Designing a minibinder against VraR

A tyrosine stands out from one helix of the response regulator protein VraR, its ring next to a patch of valines bordered by charged residues. What should a 68-residue minibinder offer such a surface? Every structure and every verdict on binding here is computed, and none has been tested by experiment.

Target sequence: MVSPRITRRLLENFSAHIPGGGSSNGHREERLQRLTARERQVFVQVARGLSNSEIAATLYLAEATVKSHLGRILQELELRDRVQAVVFAYESRLVHPD

Starting binder: MEEAFIKFLQSLVRKSLPEKIRIIERYIERLERRLASSSGGGKEIRRIIRILKSLLEEDKEDFKEENQ

Predicted starting complex, target first:
Amino acid sequence: MVSPRITRRLLENFSAHIPGGGSSNGHREERLQRLTARERQVFVQVARGLSNSEIAATLYLAEATVKSHLGRILQELELRDRVQAVVFAYESRLVHPD
Amino acid sequence: MEEAFIKFLQSLVRKSLPEKIRIIERYIERLERRLASSSGGGKEIRRIIRILKSLLEEDKEDFKEENQ
């Protein structure tokens, strides 16, 4: 279950971190705001290069739960696979290369 | 380096799962050779290798599931 406070915090972060990034990916960036806080946490970790097992350990989730979240993330963002999710994360500047 | 990595990833989007696995493995080998022969830029190269290995692990797991 996702807390409303976490959802609000994610929305505020998106607004602050997407300066002019709404060109070809504007549709997906709008849908990104619909992700739950837990889905957002999973998405960011995937884009940072963590495996499902590493994400499960980091977020205190079962690995099957991580896979379920990733599936919902891909569906909500209309992304075909994990590769496309990483591309989108970099294009949306959710993950910085440091 | 980031632009080249993103372009590489975009080239994979339409590939079949076996093709993605092979292509990612080959790209990792190239990066590991660059890392071994280069004295600089290793942090970014290692980060890219980590991302590619996580993608490879998940693709291999997905491939097993499709063939079971």

The binder's first and third helices make most of the contacts. Each step mutates the baseline, meaning the best design so far.

1. What happens with V13T and R47E? On binder helix 1, V13 rests against target Q84 and makes a backbone hydrogen bond to R80. On helix 3, R47 hydrogen-bonds to target Y90 and touches P97. Prediction: The pair is harmless, but brings no gain and is not kept. T13, similar in shape to valine, preserves both contacts, while E47 only grazes target R48. New hydrogen bonds from binder R50 and S54 to the target backbone may offset that loss.

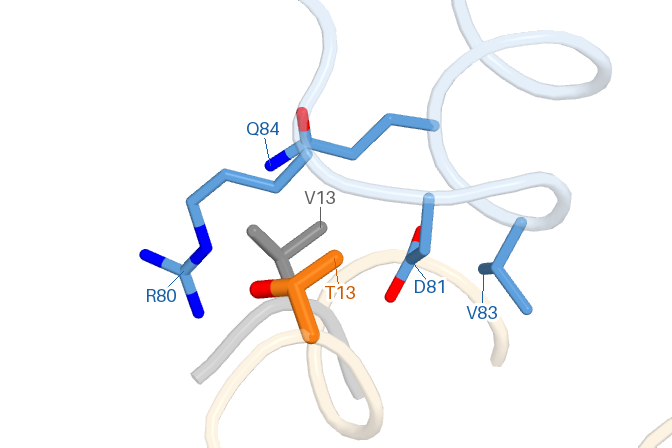
V13T beside target R80, D81, V83 and Q84, with the old side chain gray, the new one orange and the target's residues blue. Each close-up shows one of several predicted models, with close polar atoms joined by dashes; the text counts only contacts that most of the models share.

2. How does the binder respond to I6A with E58N? I6, on helix 1, lies against target Y90, while E58, on helix 3, hydrogen-bonds to target N52 and forms a salt bridge with R82. Prediction: These mutations are expected to hurt, so the baseline stands. The variant cannot be placed reliably on the target. Lost hydrophobic bulk or lost charge could be responsible.

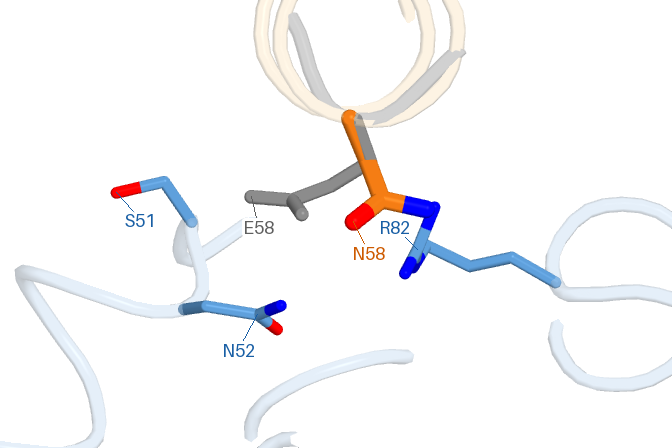
E58N, overlaid on the baseline pose, near target S51, N52 and R82.

3. What about E58A, together with D59E? Binder E58 engages target N52 and R82, whereas its neighbor D59 has no stable partner on the target. Prediction: Binding is predicted to stay about level, and the baseline is retained. A58 still touches target R82, and E59 sits near the like charge of target D81. The polar contacts of E58 seem dispensable here, which casts some suspicion on I6A in the previous step.

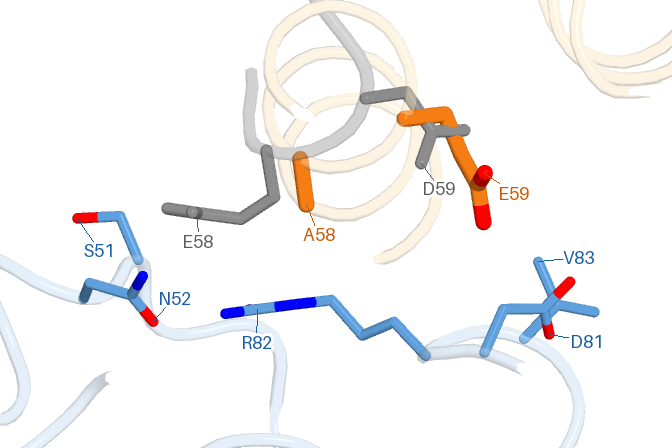
E58A and D59E with target N52, D81 and R82.

4. What follows from K20Y and L55T? K20, on binder helix 2, forms a salt bridge with target D81, and L55, on helix 3, nestles against target R82 and V83. Prediction: The combination is predicted to destabilize the complex and is dropped. No dependable binding arrangement emerges. Tyrosine lacks the positive charge and threonine offers less nonpolar surface, so either may contribute.

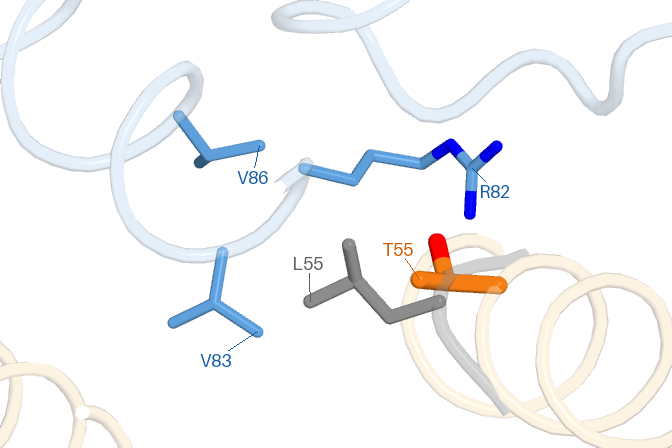
L55T, overlaid on the baseline pose, beside target R82, V83 and V86.

5. Do R50K and D62Y change anything? Both lie on binder helix 3, where R50 brushes target G49, L50 and E54, and D62 makes no lasting contact. Prediction: They are predicted to be harmless, without displacing the baseline. K50 meets target G49 and pairs with E54, while Y62 finds no partner. Binder E58 loses a hydrogen bond to target N52, and binder E65 its salt bridge to target K67, so gains and losses may cancel.

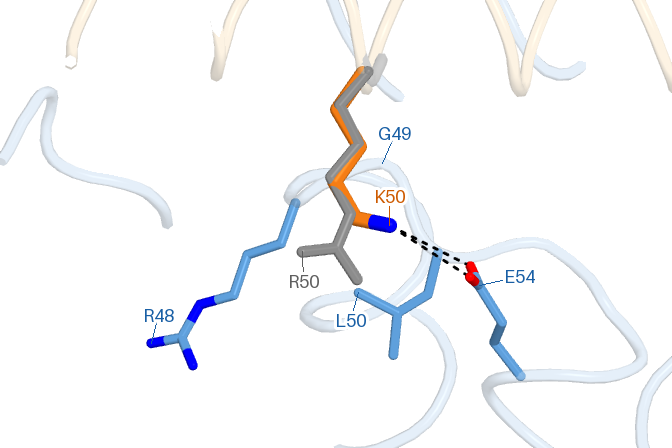
R50K among target R48, G49, L50 and E54.

6. Where do E2P and L55A lead? Binder E2, at the start of helix 1, touches target Y90, and binder L55 covers target R82 and V83. Prediction: Diminished binding is expected, and neither mutation is kept. The new contacts are too uncertain to describe. Shortening L55 has again accompanied a setback, suggesting that its bulk matters, although the proline could also be at fault.

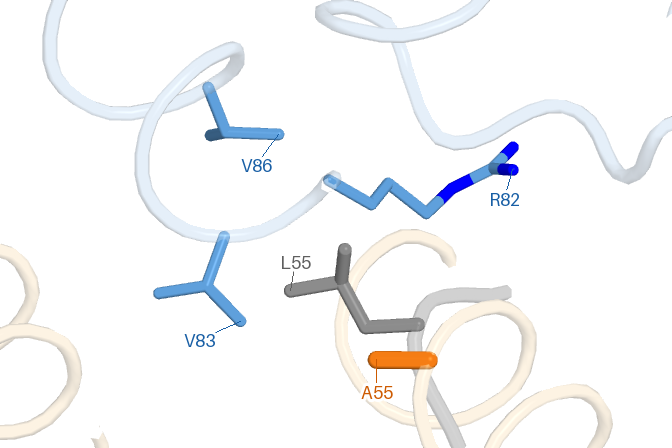
L55A facing target R82, V83 and V86.

7. What do F5M and L12I do on binder helix 1? F5 only just reaches target Y90, while L12 leans on target V83. Prediction: The net effect is expected to be neutral, leaving the baseline in place. M5 settles against Y90, I12 loses steady contact, and binder S54 gains a hydrogen bond to the backbone of target L50. Flexible methionine may recover what the branched isoleucine gives up.

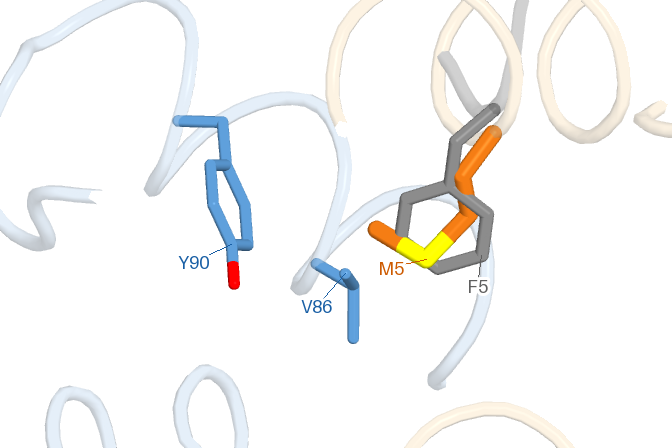
F5M next to target V86 and Y90.

8. How would L12F and R47N fare? Binder L12 contacts target V83, and binder R47 reaches target Y90 and P97. Prediction: This pair is predicted to be harmful and is set aside. Its position on the target is unresolved. Since R47 was replaced without net cost in step 1, crowding by phenylalanine is plausible, but asparagine is also a poor helix former.

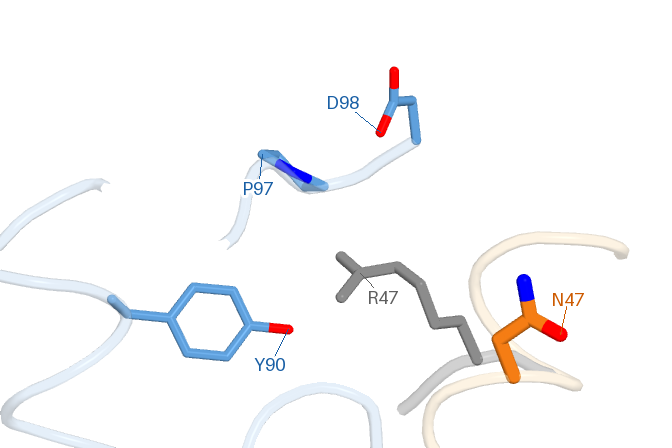
R47N, overlaid on the baseline pose, with target Y90, P97 and D98.

9. What if binder helix 3 takes S54L and E57I? S54 sits against target G49 and hydrogen-bonds to its backbone, while E57 skims target S51 and S53. Prediction: The mutations are predicted to diminish binding, and the baseline holds. There is no trustworthy bound structure to inspect. Two bulky nonpolar side chains may be a poor match for the polar groups around this target loop.

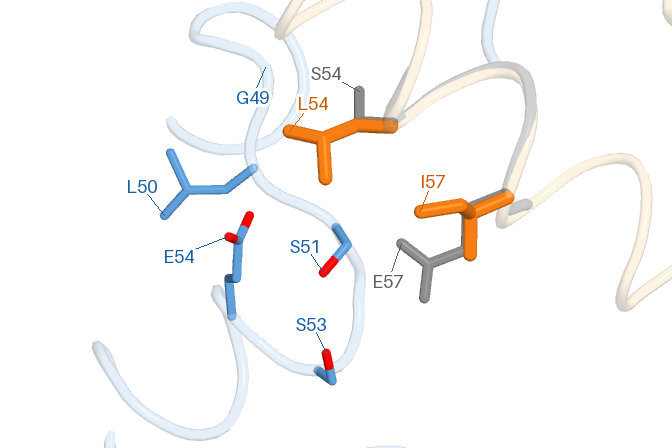
S54L and E57I, overlaid on the baseline pose, near target G49, S51 and S53.

10. What comes of Q10K with I24L? Q10, on binder helix 1, lies against target V87 and hydrogen-bonds to E91. I24, on helix 2, has no regular target contact. Prediction: The pair is predicted to boost binding and enters the baseline. K10 keeps the V87 contact and forms a salt bridge with E91, while L24 stays off the interface. Lysine's hydrocarbon stem and charged tip probably suit these adjacent partners, though L24 could contribute through the fold.

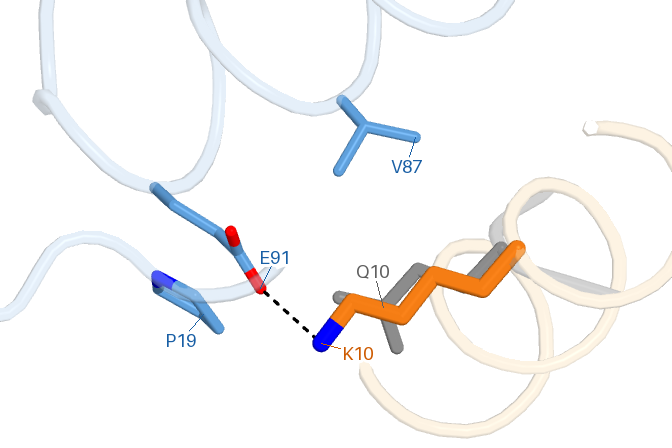
Q10K with target P19, V87 and E91.

11. What is the effect of L9R and K43N? L9, on binder helix 1, sits among target V83, V86 and V87, and K43, on helix 3, grazes target D98. Prediction: They are predicted to destabilize the complex severely and are discarded. No credible placement is found. The likeliest cause is the cost of burying arginine's charge among valines, given how peripheral K43 is.

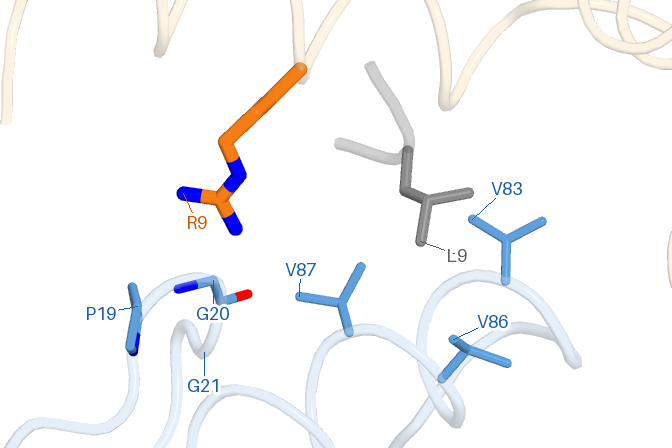
L9R, overlaid on the baseline pose, with target V83, V86 and V87.

12. And L9F, combined with K20V? Binder L9 occupies the target's valine patch, while binder K20 pairs with target D81. Prediction: This too is expected to hurt badly, so the baseline is unchanged. The bound geometry is again uncertain. Phenylalanine is hydrophobic but may be too large here, and valine cannot form the salt bridge; the two effects cannot be separated.

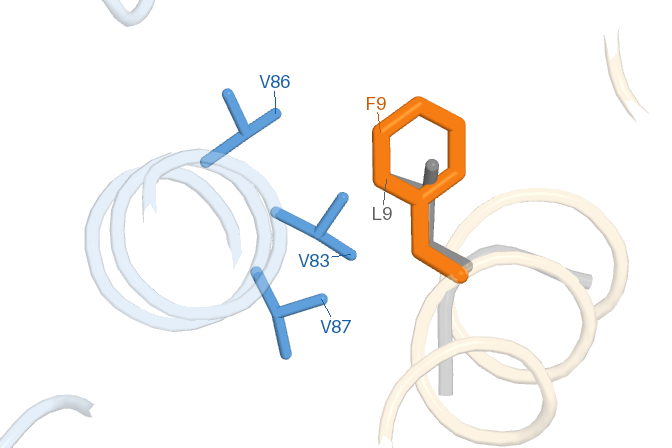
L9F, overlaid on the baseline pose, beside target V83, V86 and V87.

13. How do V13Y and R47Q play out? In the current baseline, binder V13 touches target Q84, and binder R47 lies against target Y90 and hydrogen-bonds to it. Prediction: Together they are predicted to be helpful, and both carry forward. Y13 spreads across target V83, Q84 and V87. Q47 hydrogen-bonds to the backbone of target R48, while binder S54 loses its hydrogen bond to target G49. Wider coverage of the valines is a likely reason, with Q47 possibly sharing the credit.

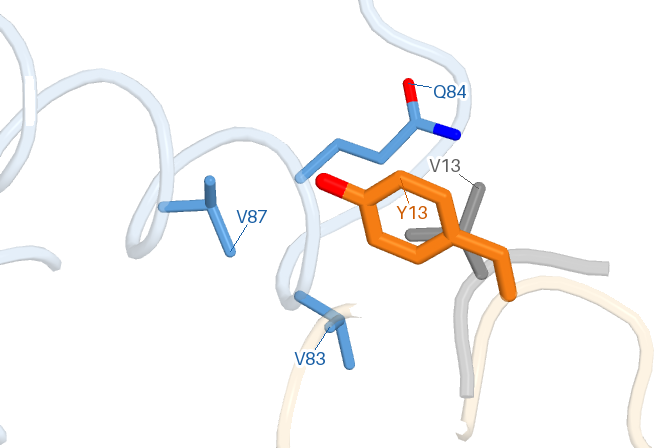
V13Y with target V83, Q84 and V87.

14. What should we expect from K20R and D59A? Binder K20 has its salt bridge to target D81, and binder D59 has no consistent contact. Prediction: The variant is predicted to stabilize the complex and becomes the baseline. R20 keeps the bridge and also reaches target V83, which binder L9 releases; A59 remains unengaged. Binder R50 now touches target L50, and binder E58 trades a hydrogen bond to target N52 for one to the R82 backbone. Arginine's reach may help, as may replacing an acid with helix-favoring alanine.

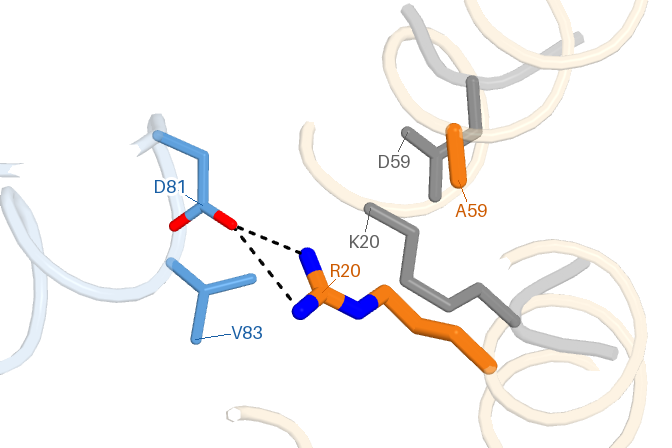
K20R and D59A near target D81 and V83.

15. What results from Y13S and S54T? Binder Y13 spans target V83, Q84 and V87, and binder S54 rests on target G49. Prediction: Binding is predicted to diminish sharply, and the pair is rejected. S13 touches V83 and makes a backbone hydrogen bond to target R80. T54 hydrogen-bonds to the G49 backbone and meets target S51 and R82, but binder R50 leaves G49 and binder E58 loses its bond to the R82 backbone. Losing the aromatic ring may outweigh the additions.

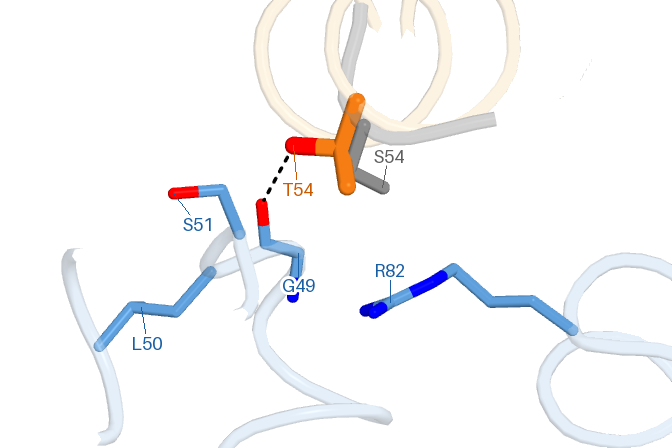
S54T amid target G49, L50, S51 and R82.

16. What about Y13Q and S54R at the same binder positions? Again, Y13 covers target V83, Q84 and V87, and S54 adjoins target G49. Prediction: These are predicted to be very harmful, so the baseline stays. Q13 retains only V83. R54 hydrogen-bonds to the G49 backbone and pairs with target E54, but approaches the like charge of target R82. Binder L12 and R20 both lose V83. Thinner coverage of the valines and charge repulsion could each play a part.

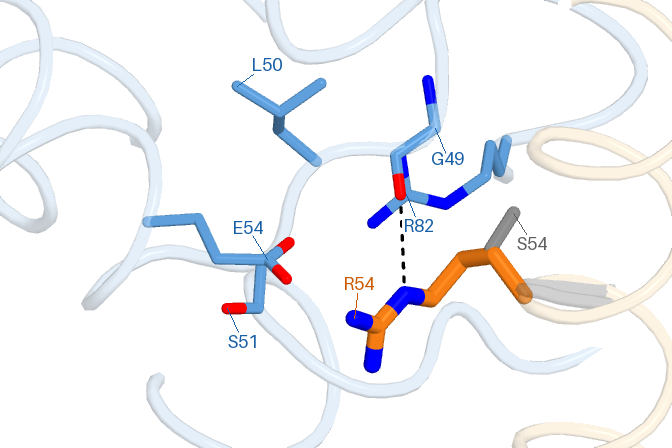
S54R, with the earlier binder overlaid on the new pose, near target G49, S51, E54 and R82.

17. How does the design fare with L17S and E29K? Both positions are on binder helix 2, and neither holds a steady contact with the target. Prediction: The mutations are expected to help, and both join the baseline. The new residues also stay off the target, and binder R20 loses its contact with target V83. The contacts do not explain this gain.

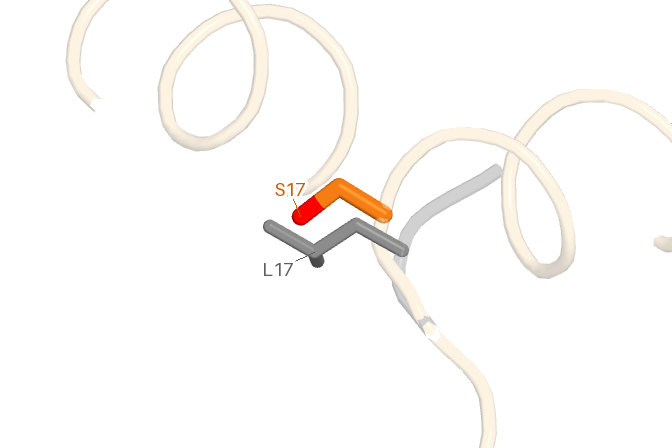
L17S, with no target residue close enough to be drawn.

18. What happens when S54G accompanies E58D? Binder S54 touches target G49, while binder E58 lies along target R82 and hydrogen-bonds to its backbone. Prediction: The complex is predicted to be strongly destabilized, and neither mutation is adopted. G54 scarcely reaches the target, and D58 touches R82 without the hydrogen bond, although binder E65 gains a salt bridge to target K67. Glycine and aspartate may both loosen helix 3, which would fit the earlier tolerance of alanine at position 58.

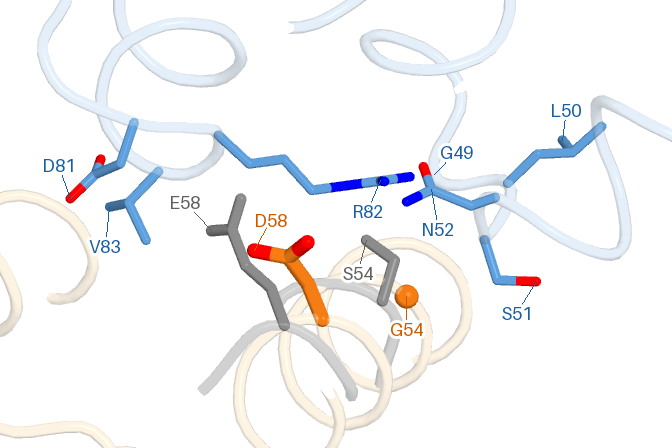
S54G and E58D with target G49, S51, N52 and R82.

19. What do R20E and E61D bring? Binder R20 forms a salt bridge with target D81, and E61, on binder helix 3, forms another with target K67. Prediction: They are expected to hurt greatly, and the baseline is kept. The variant has no reliable bound arrangement. Glutamate would probably repel D81, and the shorter aspartate may struggle to reach K67.

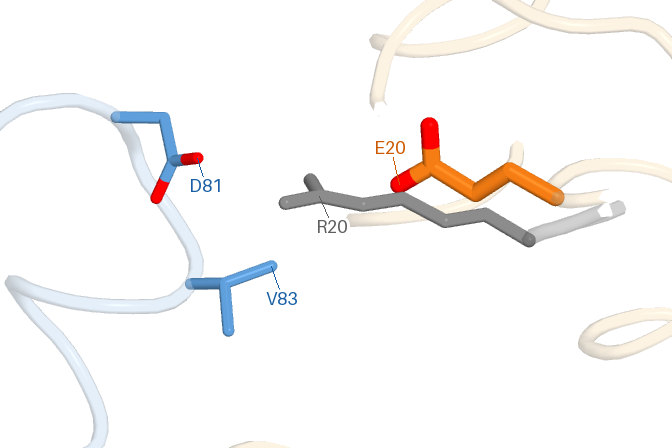
R20E beside target D81 and V83.

The best design is the one from step 17, carrying Q10K, V13Y, L17S, K20R, I24L, E29K, R47Q and D59A. It is predicted to bind far better than the starting binder, and its interface is modelled with confidence.

Final binder: MEEAFIKFLKSLYRKSSPERIRILERYIKRLERRLASSSGGGKEIRQIIRILKSLLEEAKEDFKEENQ

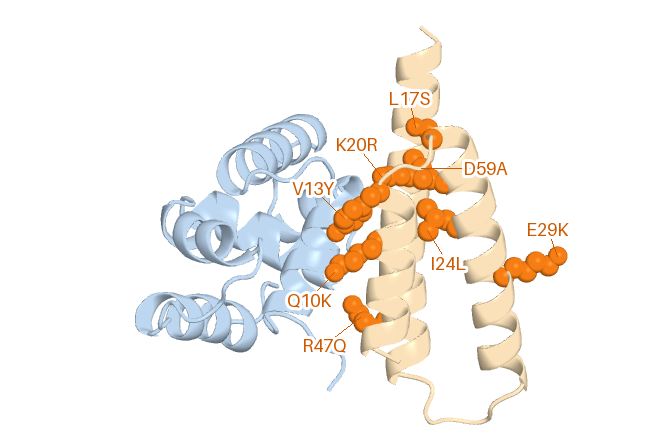
The whole final complex, with the target pale blue, the binder pale orange and the side chains that differ from the start as orange spheres.

So what does this target want? Because the mutations came in pairs, each preference is an inference. The predictions favor hydrophobic coverage of target V83, V86, V87 and Y90, supplied by binder leucines at 9, 12 and 55, isoleucines at 6 and 51, and a broad tyrosine ring at 13. Binder position 5 accepts phenylalanine or methionine.

Around that patch, they favor complementary charges: binder K10 for target E91, binder R20 for target D81, and binder E61 for target K67. On binder helix 3, they favor a small serine at 54 against target G49. Binder positions 47 and 58 allow some variation, with glutamine and glutamate there bonding to the target backbone in the best design.

The predictions argue against a charge or large ring at binder position 9, shrinking the side chain at 6, 13 or 55, removing the positive charge at 20, and putting glycine or anything larger than serine at 54. Extra polar contacts at the rim are not expected to make up for uncovering the valines.